Designing a minibinder against a Ner DNA-binding protein

The starting design is a 93-residue minibinder that sits against its target, the Ner winged helix-turn-helix DNA-binding domain-containing protein from Acetobacter, using a strand, two helices and a loop. All structures and binding effects described here come from computation, and none has been measured.

Target sequence: MARKPGGLHPEDIKSRIRKKFGSMAEFARRNRRKPNTISNAIRMPGYSTRIERMIAEELGMTPQSIWPDRYHMDGTSVSFRDDTIPTRLTGGAHRQNEVAA

Starting binder sequence: MYLYAISLVINGKAYAFDGYMVDDPNVSEEELKEYALELLEDVNFSEEEVENVIVLKYDADKLGLTEDDIDEFLDKEGGKYSGVEEIITLKLR

Structure prediction before any mutation:
Amino acid sequence: MARKPGGLHPEDIKSRIRKKFGSMAEFARRNRRKPNTISNAIRMPGYSTRIERMIAEELGMTPQSIWPDRYHMDGTSVSFRDDTIPTRLTGGAHRQNEVAA
Amino acid sequence: MYLYAISLVINGKAYAFDGYMVDDPNVSEEELKEYALELLEDVNFSEEEVENVIVLKYDADKLGLTEDDIDEFLDKEGGKYSGVEEIITLKLR
């Protein structure tokens, strides 16, 4: 019986980046991005398919193998619209609503 | 050195996007708008979806932060008022 493969936990993705490139900051610099945008793409579905695909390419993986809930098996992204941003901004210390208020 | 942590308000929610580390304590509103627009180039949100920009200014030297610390700092402390020197609210349009 075939089982749908699981994806990678955000910390596993970051760990693979650190092992291959030295640090999250170095990875971001090599790809000419700001430091937190990589972490945001990892943490937040719907944030950036462009950055998700860049991460997958740099790790030698397919996006659907990393994020099976964000990509169909043929590699196309799950439909994204404004109202599909899955949850509030996350990261344990982030206070999305209080900043806006 | 100062860290300007940029949050974008989209659909009534504030998203902590990223930060710019610069040695200018008085980055202009116009320049902060350009930072926000730059962040939007790589993400699945349009400028029209952004209701407000909220910038939290931190004294990076006082907090002992370097460029390599920004990612972890923003993951843990971004969007919190602790250590914030100034809060700047602006609109892109």
């Amino acid at each position: 019986m075939a089982r749908k493969p699981g994806g990678l936990h955000p910390e596993d993705i970051k760990s693979r980046i650190r092992k291959k490139f030295g640090s999250m900051a170095e990875f971001a610099r090599r790809n000419r991005r700001k430091p937190n945008t990589i972490s945001n793409a990892i943490r937040m579905p719907g944030y950036s398919t462009r950055i998700e695909r860049m991460i997958a390419e740099e790790l030698g993986m397919t996006p659907q193998s990393i994020w099976p809930d964000r990509y169909h098996m043929d590699g196309t992204s799950v439909s994204f619209r404004d109202d599909t941003i899955p949850t509030r901004l996350t990261g344990g210390a982030h206070r999305q609503n209080e900043v806006a208020a | 050195m100062y860290l300007y942590a940029i949050s974008l308000v989209i659909n009534g929610k504030a998203y902590a996007f990223d930060g710019y580390m610069v040695d200018d304590p008085n980055v202009s509103e116009e320049e902060l708008k350009e930072y926000a627009l730059e962040l939007l180039e790589d993400v699945n949100f349009s400028e029209e979806e952004v209701e407000n920009v909220i910038v939290l200014k931190y004294d990076a030297d006082k907090l002992g932060l370097t460029e390599d610390d920004i990612d972890e700092f923003l993951d843990k402390e971004g969007g919190k008022y602790s250590g914030v020197e100034e809060i700047i609210t602006l609109k892109l349009r």

On the binder's second strand, Ala16 and Phe17 make backbone hydrogen bonds to target Asn40, while Asp18 bonds to the backbone of target Asn36 and Thr37. On the first helix, Asp42 forms salt bridges with target Arg33 and Arg50, and the following loop runs along target Tyr47 to Thr49. On the second helix, Asp68 pairs with target Arg29, and Asp75 with target Lys14 and Arg43. Each step replaces binder residues in the incumbent, the best design so far, and is compared with it.

The first step, Asp71Pro + Leu74Phe + Asp75Lys, is predicted to diminish binding. These second-helix positions had touched target Pro35, Asn36 and Ser39 and bridged to Lys14 and Arg43, but the variant has no reliable placement. Proline may disrupt the helix, and lysine brings a positive charge toward positive partners, though their effects cannot be separated.

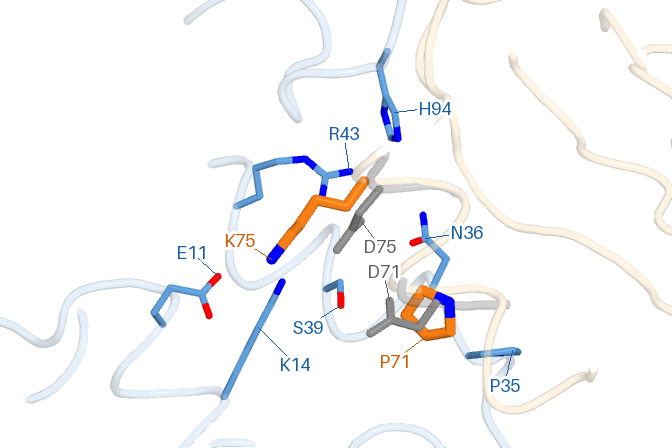
Asp71Pro and Asp75Lys overlaid on the earlier pose near target Lys14, Pro35, Ser39 and Arg43, with old side chains gray, new ones orange and target residues blue. Here and below, any dashes link polar atoms that lie close in one sampled model; some don't hold up in repeat predictions, and the text doesn't count them.

Tyr20Trp + Gly78Gln is predicted to destabilize the complex greatly. Strand residue Tyr20 had rested against target Lys34, and loop residue Gly78 only grazed target His94. Both replacements add bulk, but with no dependable pose, the cause remains unclear.

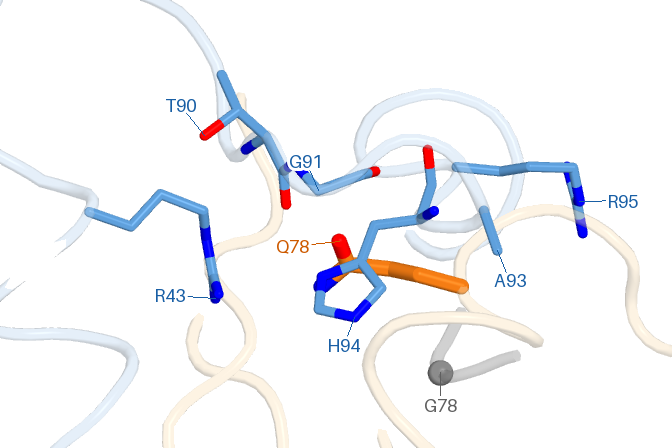
Gly78Gln overlaid on the earlier pose near target Arg43, His94 and Arg95.

Next comes Ile10Tyr + Leu39Gln + Asp71Ser, predicted to diminish binding sharply. Ile10, on the first strand, had no lasting target contact, first-helix Leu39 brushed target Lys34, and Asp71 hydrogen-bonded to target Ser39. The variant finds no clear seat, perhaps because that bond or the binder's own packing is disturbed.

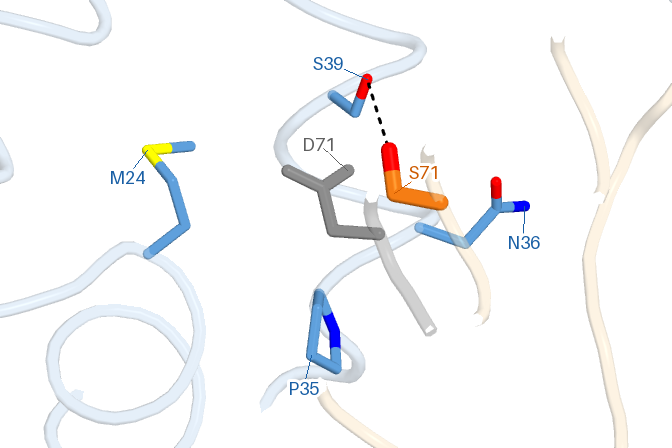
Asp71Ser with target Pro35, Asn36 and Ser39.

With Ala16Asn alone, the prediction is a greatly destabilized complex, and its pose is uncertain. Ala16 had bonded to target Asn40 through its backbone, which asparagine could also do in principle. The larger, polar side chain may therefore fit poorly or unsettle the strand.

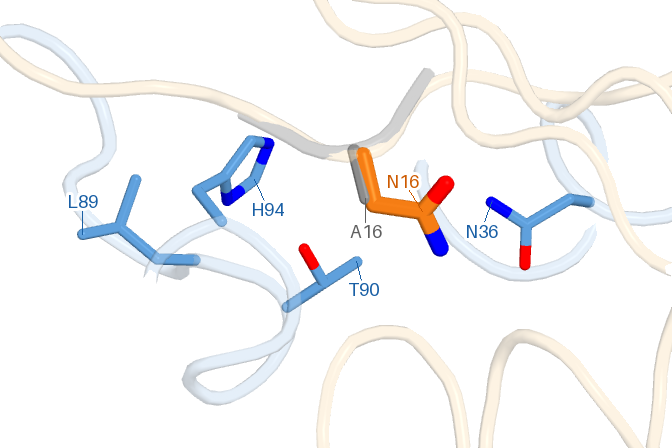
Ala16Asn with target Asn36, Leu89 and His94.

Asp18Asn is predicted to diminish binding. The new amide still lies against target Lys34 and Asn36 and bonds to Asn36, but the bonds to the backbone of Asn36 and Thr37 disappear as the binder shifts. Those residues begin a target helix, where exposed backbone NH groups welcome a negative charge, so a carboxylate probably suits the site better.

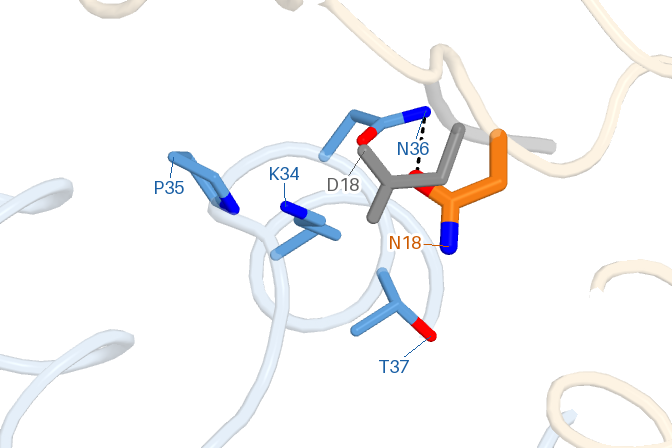
Asp18Asn with target Lys34, Asn36 and Thr37.

A large drop in binding is predicted for Ala16Ser + Asn44Phe, which cannot be placed reliably. Loop residue Asn44 had paired backbones with target Tyr47 and bonded to the backbone of target Thr49. Phenylalanine's side chain cannot make that second bond, although position 16, already shown to be sensitive, may also contribute.

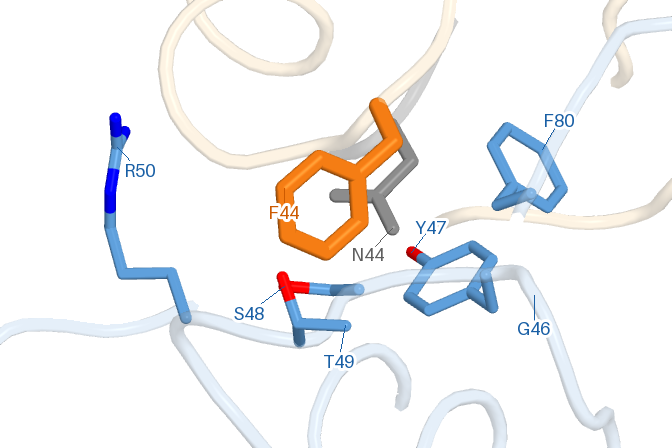
Asn44Phe overlaid on the earlier pose near target Tyr47, Ser48 and Thr49.

Tyr20Asp + Gly78Tyr is predicted to destabilize the complex. Asp20 still touches target Lys34, and Tyr78 reaches target Leu89. The binder moves, however, costing Phe17 its backbone bond to target Asn36 and Ile70 its contact with target Pro35. The added contacts apparently do not compensate.

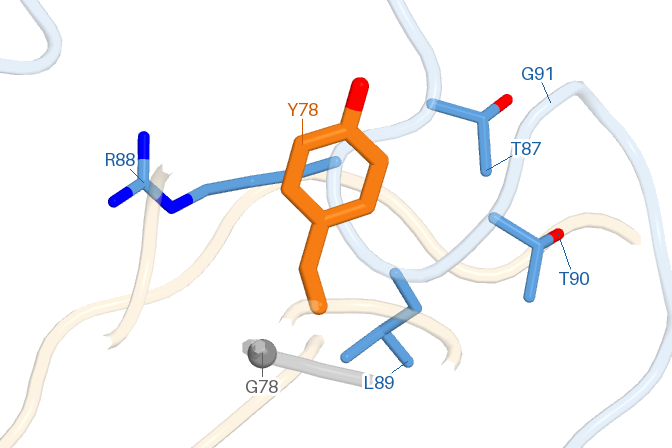
Gly78Tyr near target Arg88, Leu89 and Thr90, with the old binder overlaid on the new pose.

For Asp18Tyr + Val43Pro + Asp71Ala, predicted binding diminishes steeply, and no clear pose emerges. The replacements remove the carboxylates that bonded to target Asn36, Thr37 and Ser39, and constrain the loop where Val43 met target Tyr47. Any of them could be responsible.

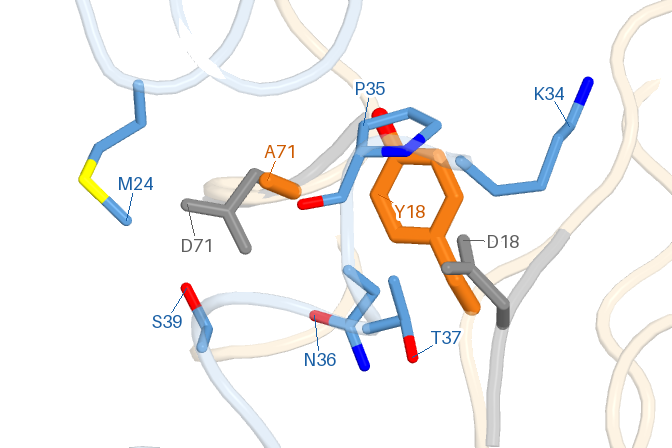
Asp18Tyr and Asp71Ala overlaid on the earlier pose near target Asn36, Thr37 and Ser39.

Tyr15Pro + Tyr81Ser is predicted to destabilize the complex severely, leaving its arrangement unresolved. Tyr15 had leaned on target Ile85, while loop residue Tyr81 only skimmed target Arg95 and Val99. Both rings are lost, and proline, lacking a backbone NH, may distort the strand that meets target Asn40.

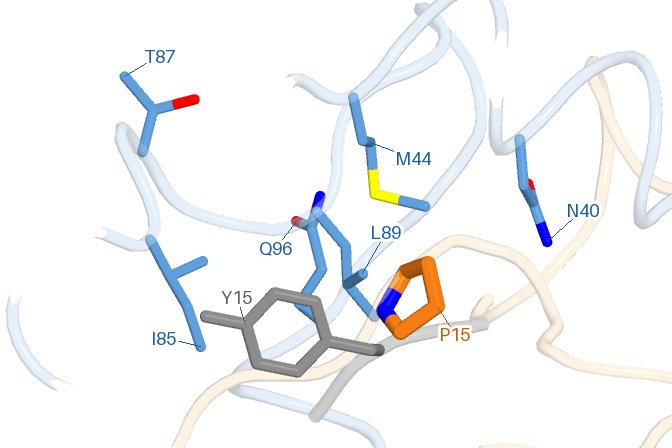
Tyr15Pro overlaid on the earlier pose near target Asn40, Met44 and Ile85.

The pair Asn44Leu + Asp75Ile is predicted to diminish binding greatly. Hydrophobic side chains replace the amide that bonded to target Thr49 and the acid that paired with target Lys14 and Arg43. No dependable pose remains, plausibly because polar target groups are left without partners.

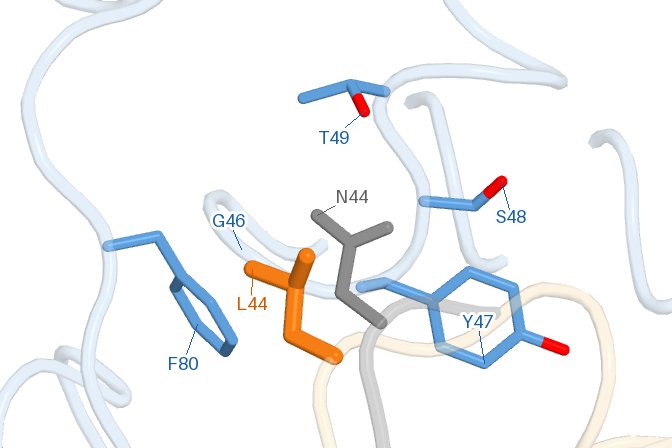
Asn44Leu overlaid on the earlier pose near target Tyr47, Ser48 and Thr49.

Asp18Glu + Glu49Lys leaves predicted binding essentially unchanged. In a shifted pose, the longer Glu18 trades aspartate's bonds to the target backbone for bonds to target Thr37, Asn40 and Tyr47. Loop position 49, previously without a steady partner, now brushes target Asp82. Keeping an acid at position 18 may explain the tolerance, but the starting design remains the incumbent.

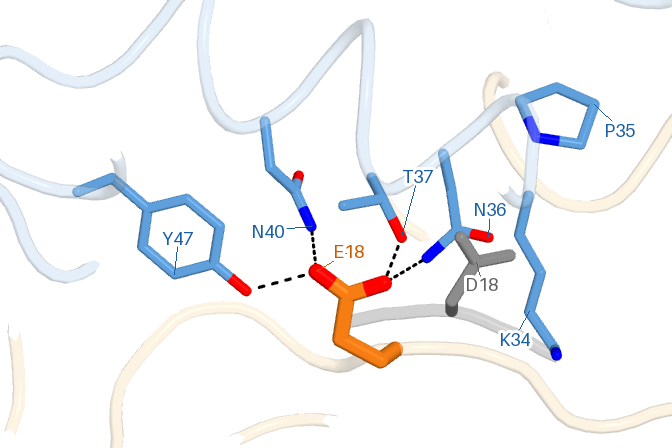
Asp18Glu with target Thr37, Asn40 and Tyr47.

Asn44Asp + Ser82Lys is predicted to boost binding greatly and becomes the incumbent. Asp44 keeps asparagine's contacts along target Tyr47 to Thr49 and adds a hydrogen bond to the Thr49 side chain. Binder Tyr35, Glu38 and Leu39 now gather around target Lys34, with Glu38 forming a salt bridge, while Tyr20 leaves it. Position 82 has no steady target contact before or after, so Asp44 is the likelier cause, though it is not tested alone.

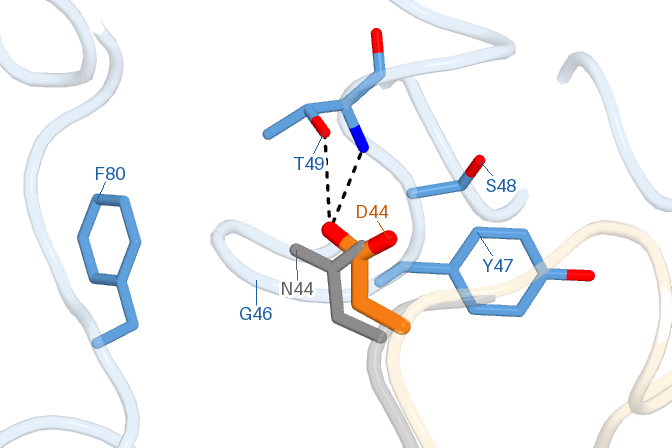
Asn44Asp with target Tyr47, Ser48 and Thr49.

The single replacement Leu39Trp is predicted to stabilize the complex, and it is carried forward. Tryptophan retains leucine's packing against target Lys34 and adds a hydrogen bond to target Tyr47. The pose adjusts, with binder Ala16 meeting Tyr47 in place of Phe17. The indole probably helps by offering both a broad face for the lysine chain and an NH donor.

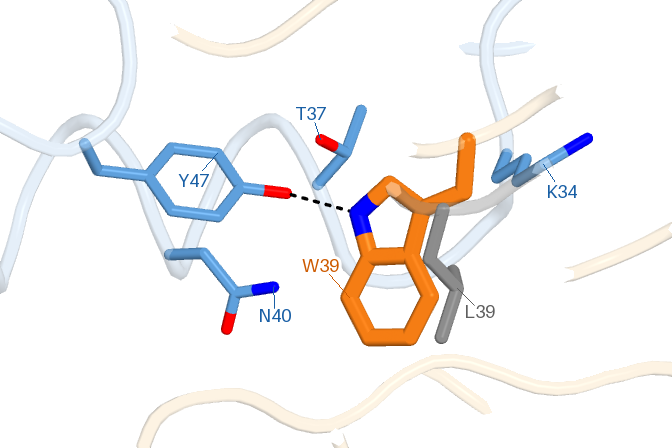
Leu39Trp with target Lys34 and Tyr47.

Tyr15Arg + Glu41Leu + Gly79Thr is predicted to diminish binding considerably. In the incumbent, Tyr15 lies against target Met44, whereas arginine finds no lasting partner. First-helix Leu41 preserves the backbone bond to target Arg50, and Thr79 loses glycine's faint contact with target His94 and Arg95. The binder shifts and Asp44 loses its bond to the Thr49 side chain. Both the missing ring and the added net positive charge may matter.

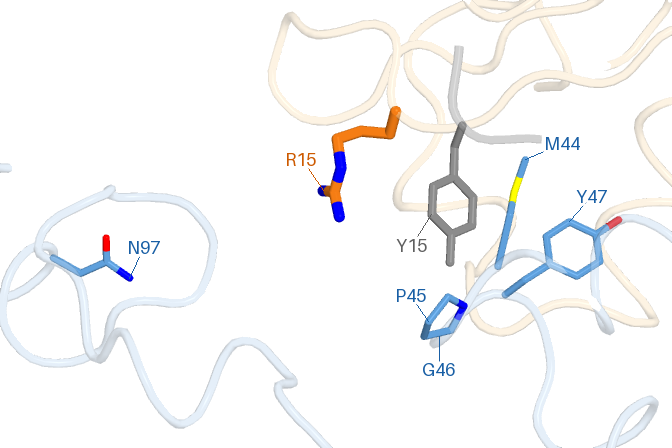
Tyr15Arg with target Met44, Pro45 and Tyr47.

Asp18Asn, tried on the current incumbent, is predicted to destabilize the complex greatly. Asn18 keeps only its packing on target Lys34, losing the bonds to target Asn36 and Thr37. Binder Tyr35, Glu38 and Trp39 all disengage from Lys34 as the pose moves, suggesting that Asp18 also holds this neighboring cluster in position.

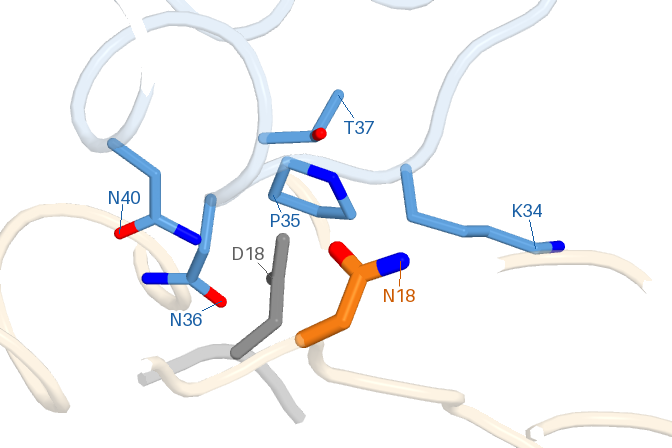
Asp18Asn with target Lys34, Asn36 and Thr37.

Predicted binding gets a boost from Ala14Ile + Phe45Val + Asp75Ser, which becomes the incumbent. Strand position 14 loses its faint contacts near target His94, and loop position 45 leaves target Tyr47 and merely brushes target Arg81. Ser75 keeps a hydrogen bond to target Asn36 but gives up the bond to Ser39 and the salt bridges to Lys14 and Arg43. Binder Val43 gains packing on target Ser48 in a shifted pose, yet these mostly lost contacts do not explain the gain.

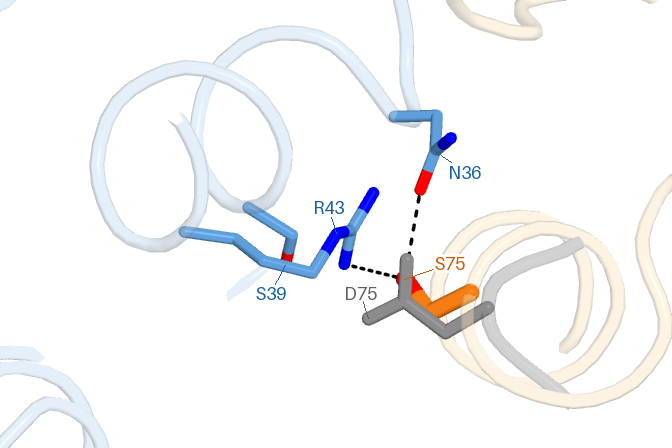
Asp75Ser near target Asn36, Ser39 and Arg43, with the old binder overlaid on the new pose.

Asp18Val + Val43Ser + Ser75Asp is predicted to diminish binding drastically, and the binder has no clear placement. Valine cannot reproduce Asp18's hydrogen bonds, and serine offers less surface to target Tyr47 and Ser48. Position 75, which had bonded to target Asn36, returns to a residue that earlier incumbents accommodated, so suspicion falls mainly on the other replacements.

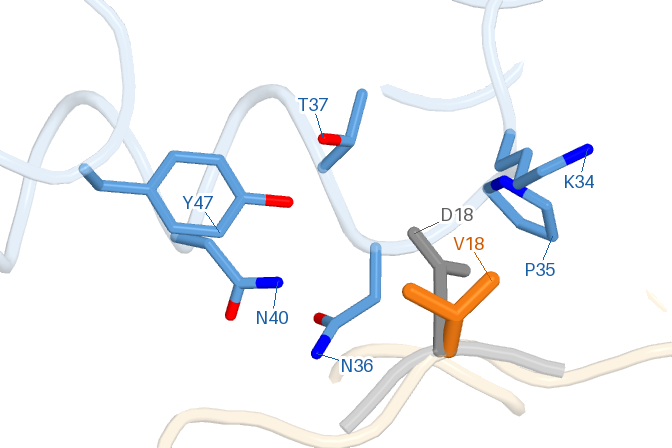
Asp18Val overlaid on the earlier pose near target Lys34, Asn36 and Thr37.

The best design overall carries Ala14Ile + Leu39Trp + Asn44Asp + Phe45Val + Asp75Ser + Ser82Lys. It is predicted to form a far more stable complex than the starting design, with a well-defined modelled interface.

Final binder sequence: MYLYAISLVINGKIYAFDGYMVDDPNVSEEELKEYALEWLEDVDVSEEEVENVIVLKYDADKLGLTEDDIDEFLSKEGGKYKGVEEIITLKLR

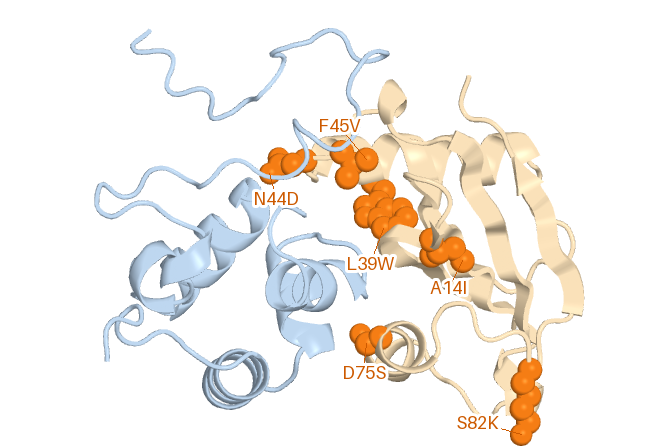
The whole final complex, with the target pale blue, the binder pale orange and side chains that differ from the start shown as orange spheres.

The predictions favor a binder that meets this basic target with well-placed acids. Aspartate at binder position 18, facing the backbone of target Asn36 and Thr37, has the clearest support, and aspartate at 44 suits target Thr49. In the final model, binder Glu38 pairs with target Lys34, Asp42 with Arg33 and Arg50, Glu49 with Arg81, and Asp68 with Arg29, although these bridges are not tested individually. Binder Asp71 bonds to target Ser39, while position 75 can do without its charge and bond to target Asn36 as serine.

The favored packing comes from tryptophan at binder position 39, between target Lys34 and Tyr47, supported by Tyr35 on Lys34, Tyr15 on Met44 and Tyr47, and Val43 on Tyr47 and Ser48. The binder's backbone should stay bonded to target Asn36 and Asn40 at Phe17, and to target Tyr47 at Asp44. The predictions argue most directly against neutralizing position 18 or placing asparagine at 16. Less firmly, since they appear only in combinations, they also disfavor hydrophobic side chains at 44, loss of the ring at 15, and prolines in the contacting strand, loop or helix.